Reading a nanobody interface on a bacterial CBS-domain protein, one variant at a time

The target is a cyclic nucleotide-binding/CBS domain-containing protein from Anaeromyxobacter, possibly only one domain of it. CBS domains are small folds that often sense adenosine nucleotides.

Target sequence: MKVKVQELMTRAVWTCRADDPMSVAARVMWEHDIGAVPVLGADEKIVGIVTDRDLCMSAYFTGEPLAAIPVEHAMSKVVFTIEPAHTVGEAEQLMRSKRVRRLPVVDAGKLVGMITLGDLARAAHTHKAVAASDVNAAFAAVVEPRRAPEAAAA

The site centers on the loop from R11 to P21, with helix residues V24, R27, V28 and E31 beside it. Strand residues L40, L111 and V112 add greasy surface, and G41 and E44 sit in a nearby loop. Charge is mixed: R11, R17 and R27 are basic, while D19, D20, E31 and E44 are acidic.

The binder is a nanobody, numbered sequentially along the chain, and it meets this site with CDR2 and CDR3.

Starting nanobody: QVQLVESGGGLVQAGDSLRLACAASGITISDFVMGWFRQAPGKEREYIARIYDIDNVKYYADSVKGRYTISRDNAKNTAYLQMNSLKPEDTANYYCAARRVYYIITAGEPNTYWGQGTQVTVSS

Structure prediction before any mutation:
Amino acid sequence: MKVKVQELMTRAVWTCRADDPMSVAARVMWEHDIGAVPVLGADEKIVGIVTDRDLCMSAYFTGEPLAAIPVEHAMSKVVFTIEPAHTVGEAEQLMRSKRVRRLPVVDAGKLVGMITLGDLARAAHTHKAVAASDVNAAFAAVVEPRRAPEAAAA
Amino acid sequence: QVQLVESGGGLVQAGDSLRLACAASGITISDFVMGWFRQAPGKEREYIARIYDIDNVKYYADSVKGRYTISRDNAKNTAYLQMNSLKPEDTANYYCAARRVYYIITAGEPNTYWGQGTQVTVSS
Repeated sequence: MKVKVQELMTRAVWTCRADDPMSVAARVMWEHDIGAVPVLGADEKIVGIVTDRDLCMSAYFTGEPLAAIPVEHAMSKVVFTIEPAHTVGEAEQLMRSKRVRRLPVVDAGKLVGMITLGDLARAAHTHKAVAASDVNAAFAAVVEPRRAPEAAAA
Repeated sequence: QVQLVESGGGLVQAGDSLRLACAASGITISDFVMGWFRQAPGKEREYIARIYDIDNVKYYADSVKGRYTISRDNAKNTAYLQMNSLKPEDTANYYCAARRVYYIITAGEPNTYWGQGTQVTVSS
């Protein structure tokens, strides 16, 4: 029995635009208790992810208020995504191999949800097809100390 | 049903001023990023001004900065674009847009609502 991403994903996804000020991203993060916000382009396709660390470091490096810095200046343009019909096992594998704790769920080029390592951890209590050991392996990979440059973790 | 109705366009002389209005129904504009776009014949649509839902943050394209002022009247549910020192190159169809600050994926609701446009023509 294979649990699909669409069964566990969060469908209420909070996003911002690449040309929004970073203060919009910060507000989304604060109001919805999230540390990463998918960034959409003009066609509503995902073009990046911005994190609270990106905002913090942008303010530090520039000395500018977040309201003066566009999101696109610091967002990660390397975005790993998954499809709603993929299995949770495939999502776990991707989180582990790419060392990301969040995957935007994309269907036909459009953002349709978000699945997180936290979602997988919670599901391990309720679905026999979601093994706690697999979730632990993904968590261990994500929290490993930083190494040679790779795509930024979300 | 959401509607954005632009008004205030027309034919004017270079150096003149116009004020565009965008009356909204079906939404409360204080919850949106209200914006103005323009499209000249044969050109791509240009995002020229926007006003954010909080902090009264405003953005202007370089092409209009210093000449245009965006504002809103939440009680009238209407956004405005004051256009001063108009030039022939400002000739375009002007569109009001209401964009959600955050995109929430829900069935059947667009991220951006558009008006039908109002023509501004600036003769030399």

Structures and outcomes here are all computed: each label comes from a structure prediction model's interface score, not from a lab assay. The template is the best design so far, and each variant is compared with it.

Q: The first variant carries Y52->R in CDR2 and I104->L and I105->F in CDR3. In the template, Y52 hydrogen-bonds to target D20 and lies against D20, P21 and V24; I104 touches A12 and W14; I105 sits on V13, L111 and V112. What happens?

A: It ranks far lower, and the template stays. The model cannot place the three new residues with confidence, so there are no new contacts to read. One possible reason is size, since F is bulkier than I where residue 105 meets the target.

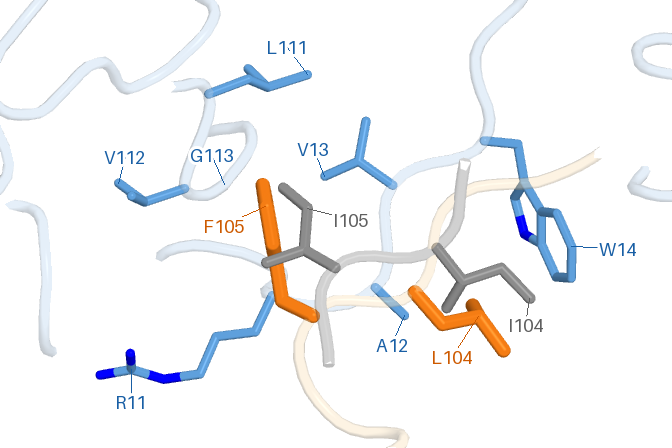
Close-up of I105->F and I104->L near target residues V13, W14, L111 and V112, with old side chains gray, new ones orange and the target's residues blue. These views use one predicted model apiece and draw its polar contacts as dashes; the description keeps to bonds found in a majority of the models.

Q: Next come Y52->Q and Y103->P. Y52 has the D20, P21 and V24 contacts just described, while Y103, in CDR3, only grazes V13, W14, T15 and L40. Does the swap help?

A: The predicted effect is strongly negative, and the template is unchanged. Neither new residue gets a reliable position. Q52 can still form hydrogen bonds but has no aromatic ring to set against P21 and V24, which may matter.

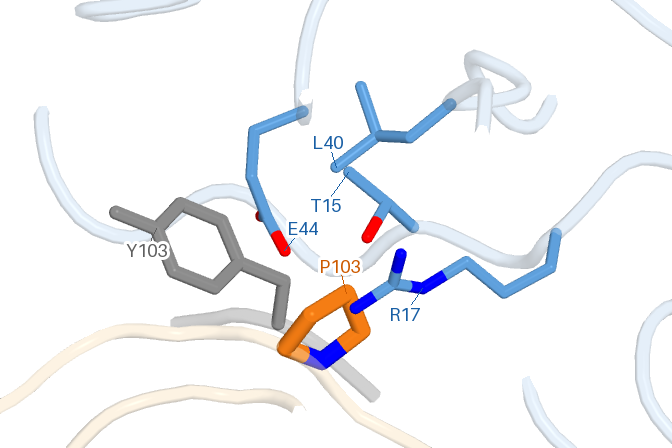
Close-up of Y103->P with target residues T15, R17, L40 and E44.

Q: This variant combines D53->E, Y103->L and I105->N. D53, in CDR2, forms a salt bridge with R27; Y103 makes only slight contact; I105 covers V13, L111 and V112. How does it fare?

A: It scores far below the template, which is kept. Again the model commits to no placement for the mutated residues. D53->E keeps the negative charge, so a likelier suspect is N105, a polar side chain facing a nonpolar patch.

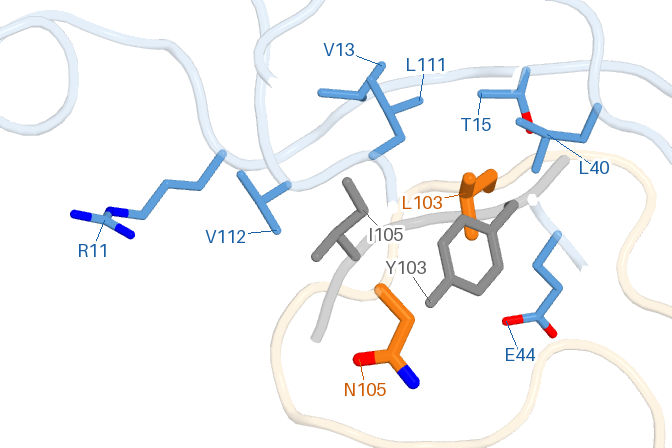
Close-up of I105->N and Y103->L, laid onto the earlier design's pose, with target residues V13, L40, L111 and V112.

Q: Now D53->Y, Y103->R and I104->M are made together. The template's D53 pairs with R27, Y103 makes light contact, and I104 rests on A12 and W14. Better or worse?

A: By the model, this variant is less likely to bind, so the template holds. The new side chains have no dependable pose. D53->Y removes the negative charge that faces R27, a plausible cost, though three changes are mixed here.

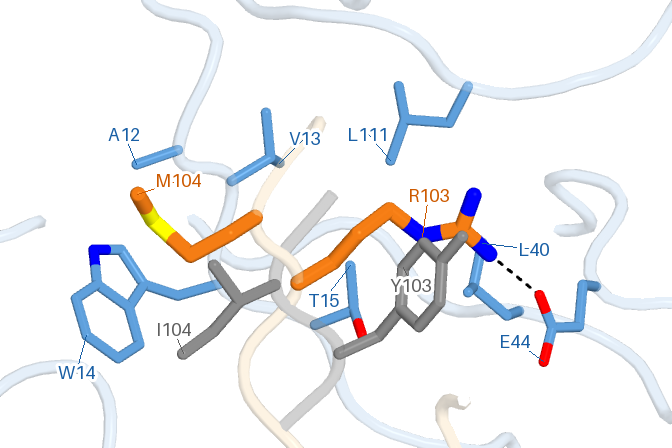
Close-up of Y103->R and I104->M with target residues A12, W14, L40 and E44.

Q: Two CDR3 mutations follow, V101->M and N111->L. V101 makes only faint contact with T15, D20, V24 and R27, and N111 does little more with R17 and E44. What do larger nonpolar side chains do here?

A: The variant ranks higher and becomes the new template, carrying both mutations. The pose shifts. M101 now reaches W14, C16 and V24, and its backbone hydrogen-bonds with T15; L111 rests on E44. Y102 trades its R27 and V28 contacts for A12, while the backbones of Y103 and I105 pair with those of V13 and R11. The longer M101 side chain probably helps, but the two mutations are not separated.

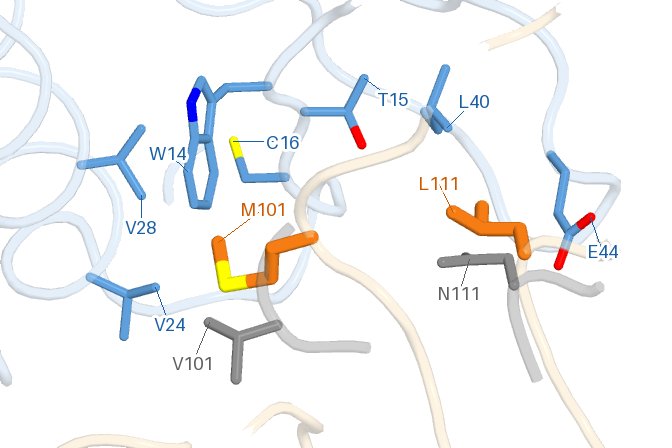
Close-up of V101->M and N111->L with target residues W14, C16, V24 and E44.

Q: From this template, Y103->F and T112->N are tried. Y103 pairs backbone to backbone with V13, and the T112 side chain hydrogen-bonds to E44. Is anything lost?

A: The variant scores below the template, which stays. Yet F103 keeps its backbone bond and adds contact with L111, and N112 still bonds to E44. The contacts do not explain the drop.

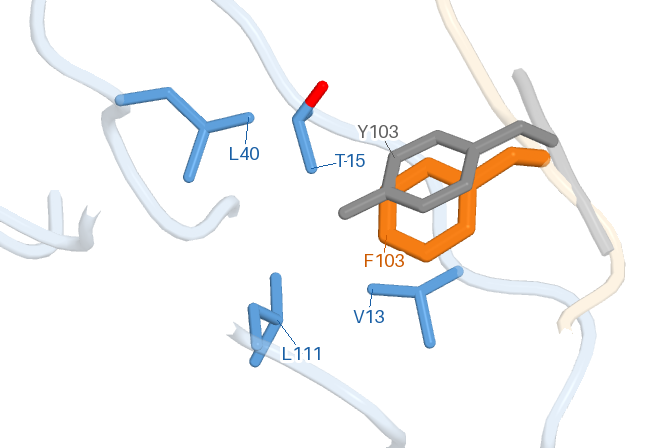
Close-up of Y103->F with target residues V13, T15, L40 and L111.

Q: Y103->F returns, this time with T106->W. Y103 has its backbone bond to V13, and T106 lies against R11. Does a large aromatic side chain at 106 improve matters?

A: No: the predicted effect is negative, and the template remains. F103 keeps the V13 bond and W106 still touches R11, so the extra size brings no listed contact. Why the rank falls is unclear.

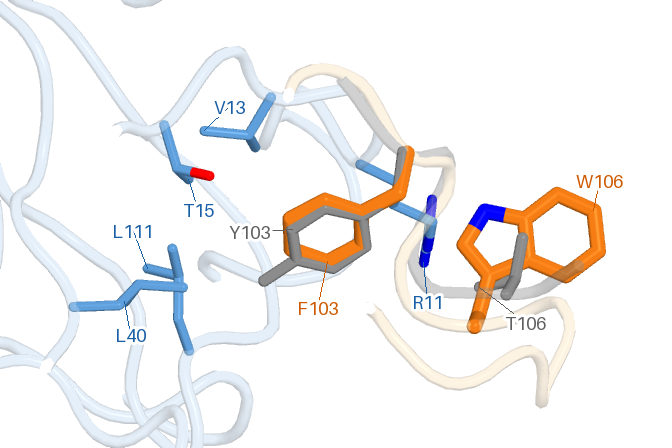
Close-up of Y103->F and T106->W with target residues R11, V13 and L111.

Q: What if R99->F, Y102->A and L111->S arrive together? R99 forms a salt bridge with D20, although it also lies against the like-charged R17. Y102 covers A12, V13 and W14, and L111 touches E44.

A: This one ranks far lower, leaving the template in place. No trustworthy pose emerges for the changed residues. R99->F gives up the positive charge opposite D20, which may be part of the trouble.

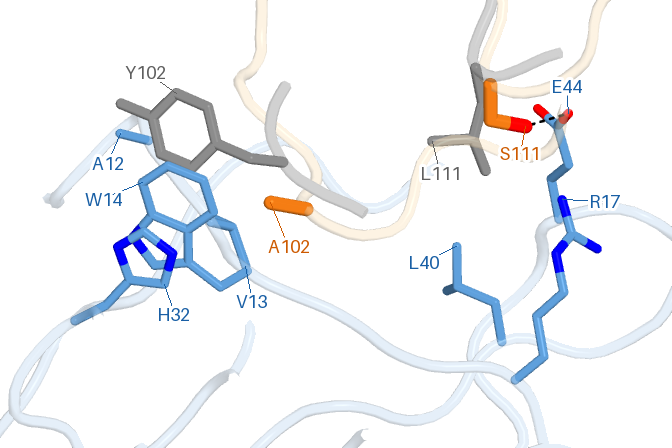
Close-up of Y102->A and L111->S with target residues A12, V13, W14 and E44.

Q: T106->L and L111->M look milder. T106 touches R11 and L111 touches E44. Do these nonpolar replacements pass?

A: They score far below the template, so neither is kept. The model is unsure where both residues go. M and L are similar in character, and nothing in the contacts accounts for so large a fall.

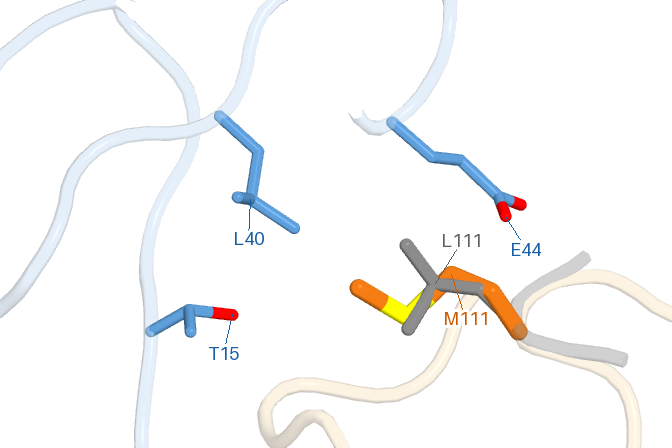
Close-up of L111->M with target residues T15, L40 and E44.

Q: Here M101->F and Y102->F put two phenylalanines side by side. M101 reaches W14, C16 and V24 and hydrogen-bonds to T15 through its backbone; Y102 covers A12, V13 and W14. Do the rings serve as well?

A: Much less likely to bind, by the model; the template is retained. F101 keeps the T15 bonds and V24 but loses W14 and C16, and F102 keeps only W14. The rigid ring at 101 may fit less well than flexible M.

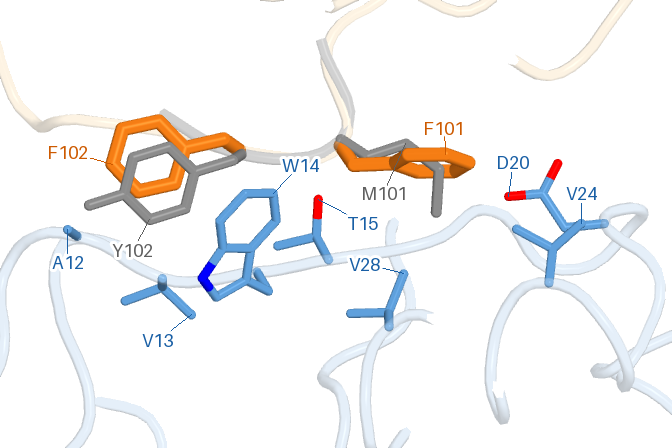
Close-up of M101->F and Y102->F with target residues A12, V13, W14 and V24.

Q: The next variant has Y103->L, I105->P and L111->N. Y103 and I105 hold backbone bonds to V13 and R11, I105 also covers V13, L111 and V112, and L111 meets E44. What changes?

A: It ranks lower, and the template carries on. L103 keeps its backbone bond and gains T15, and N111 still meets E44. P105 retains only V112, and T106 loses R11. With three mutations at once, the cause stays open.

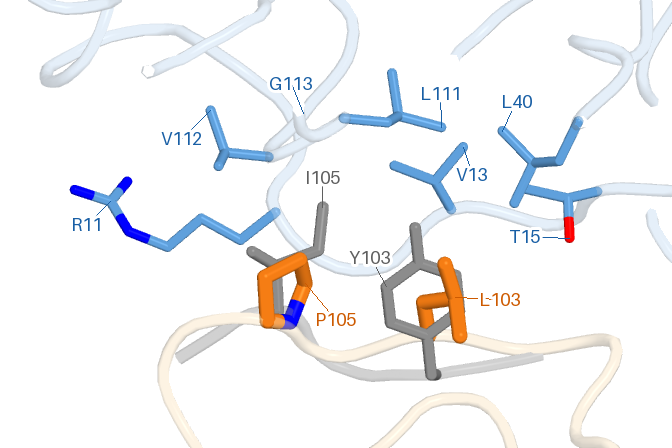
Close-up of Y103->L and I105->P with target residues R11, V13, T15 and V112.

Q: Y102->L, I104->E and I105->A change three neighbors. Y102 covers A12, V13 and W14; I104 now only skims R11 and A12; I105 has its R11 backbone bond and its contacts with V13, L111 and V112. Is this too much to give up?

A: The predicted effect is positive, and all three mutations join the template. L102 keeps all of Y102's contacts, and E104 lies against R11 and A12. A105 keeps only V112, and T106 loses R11, but M101 gains V28 and L111 gains L40. Negative E104 beside positive R11 is a sensible partial reason, though no salt bridge is modelled.

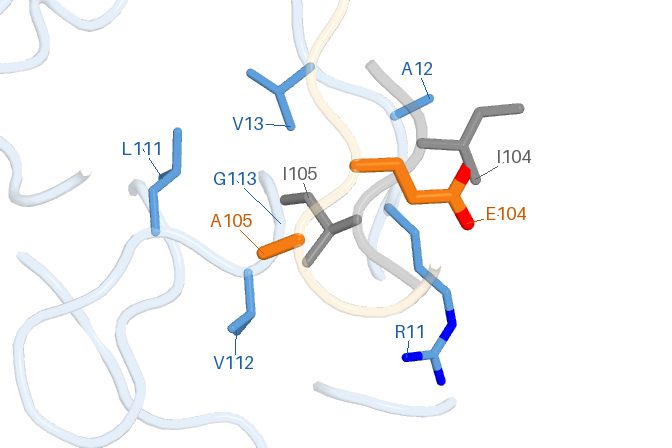
Close-up of I105->A and I104->E with target residues R11, A12, V13 and V112.

Q: Starting from that template, M101->I is joined by L102->Y and E104->I, which restore the earlier residues at 102 and 104. M101 touches W14, C16, V24 and V28, L102 covers A12, V13 and W14, and E104 meets R11 and A12. What follows?

A: The variant falls far below the template, which keeps its residues. I101 holds one backbone bond with T15 but loses every side-chain contact listed for M101. Y102 loses V13, I104 only skims R11 and A12, and L111 lets go of L40. The shorter side chain at 101 is a likely contributor.

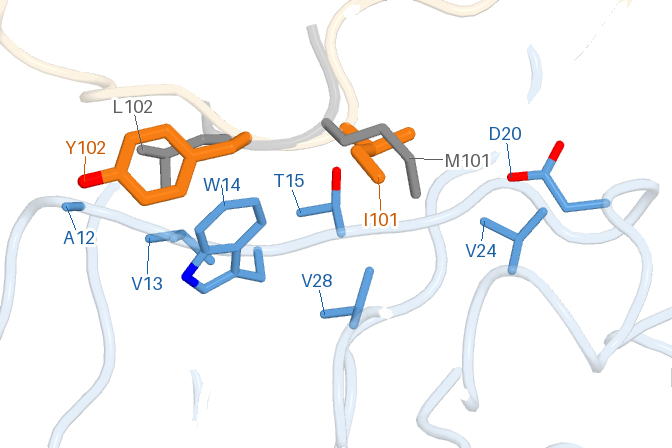
Close-up of M101->I and L102->Y with target residues V13, W14, V24 and V28.

Q: V57->I, in CDR2, is paired with Y103->F. V57 has no steady target contact; Y103 now touches L40 and E44, hydrogen-bonds to E44 and keeps its backbone bond to V13. Does losing the hydroxyl matter?

A: The score is essentially level, so the template is not replaced. I57 just reaches S23 and V24. F103 keeps V13 and E44 but loses L40 and the E44 hydrogen bond, which suggests that the hydroxyl adds little here.

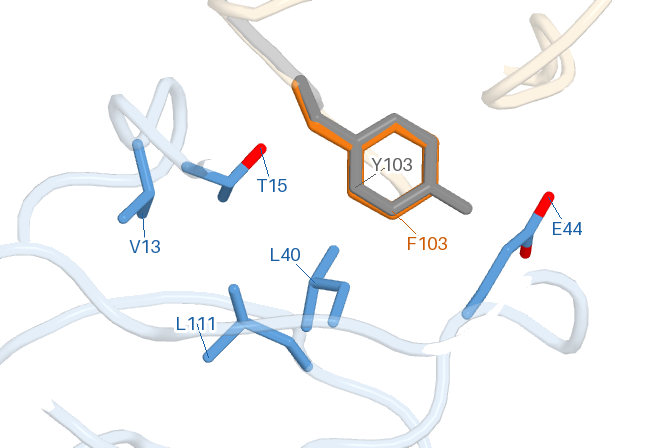
Close-up of Y103->F with target residues V13, L40 and E44.

Q: I54->L and R99->H come next. I54, in CDR2, lies on R27, while R99 pairs with D20 beside R17. Can these stand in?

A: The variant ranks lower, and the template stays. L54 keeps R27 and adds a backbone hydrogen bond to it, but H99 touches only R17. Histidine is mostly uncharged at neutral pH, so the lost D20 salt bridge is a reasonable explanation.

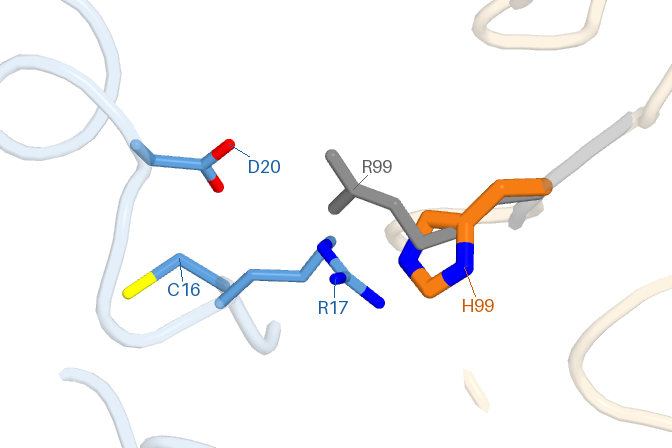
Close-up of R99->H with target residues C16, R17 and D20.

Q: Finally, Y52->N and R99->Y change two residues that both engage D20: Y52 by a hydrogen bond, along with P21 and V24 contacts, and R99 by a salt bridge. Can polar, uncharged replacements cope?

A: They score far lower, and the template is untouched. The new residues cannot be placed with confidence. Y99 has no positive charge for D20, which probably hurts, but the Y52 change is not separated from it.

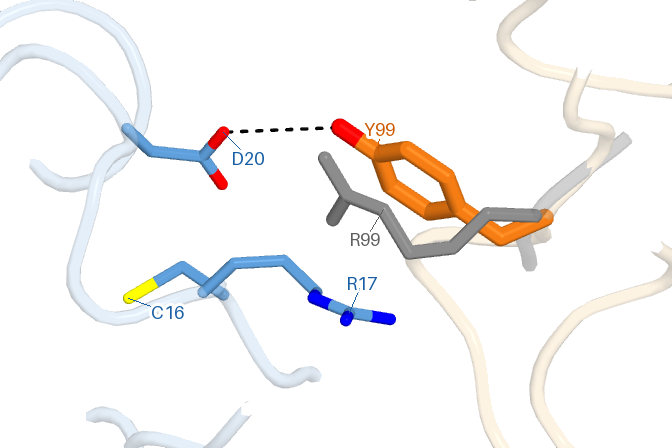
Close-up of R99->Y with target residues C16, R17 and D20.

The best design is therefore the template with V101->M, N111->L, Y102->L, I104->E and I105->A. It ranks far above the start, and its predicted interface is moderately confident.

Final nanobody: QVQLVESGGGLVQAGDSLRLACAASGITISDFVMGWFRQAPGKEREYIARIYDIDNVKYYADSVKGRYTISRDNAKNTAYLQMNSLKPEDTANYYCAARRMLYEATAGEPLTYWGQGTQVTVSS

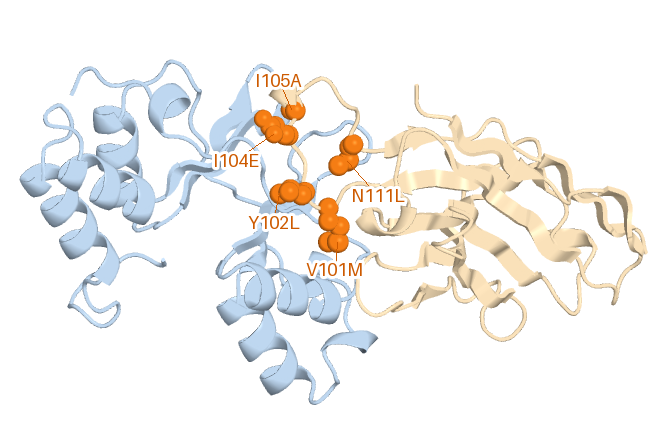
The whole final complex, target pale blue and binder pale orange, with the side chains that differ from the start as orange spheres.

What does this target want from a binder? The predictions favor charge matched to charge at the rim: R99 facing D20, D53 facing R27, and R50, never varied here, facing D19 and D20. They favor an aromatic Y52 against D20, P21 and V24; R, Q and N all fall far behind there, though always alongside other mutations. In CDR3, position 101 suits a long, flexible nonpolar side chain such as M, which reaches W14, C16, V24 and V28, while F and I lose contacts. L102 covers A12, V13 and W14, and L111 meets L40 and E44. An acidic E104 suits the neighborhood of R11, and a small A105 is accepted beside V112, but those two and L102 arrive together, so their shares are unknown. Position 103 tolerates Y or F in the final setting. The predictions advise against removing the charge at 99, and they give reason for caution over bulky F or polar N at 105.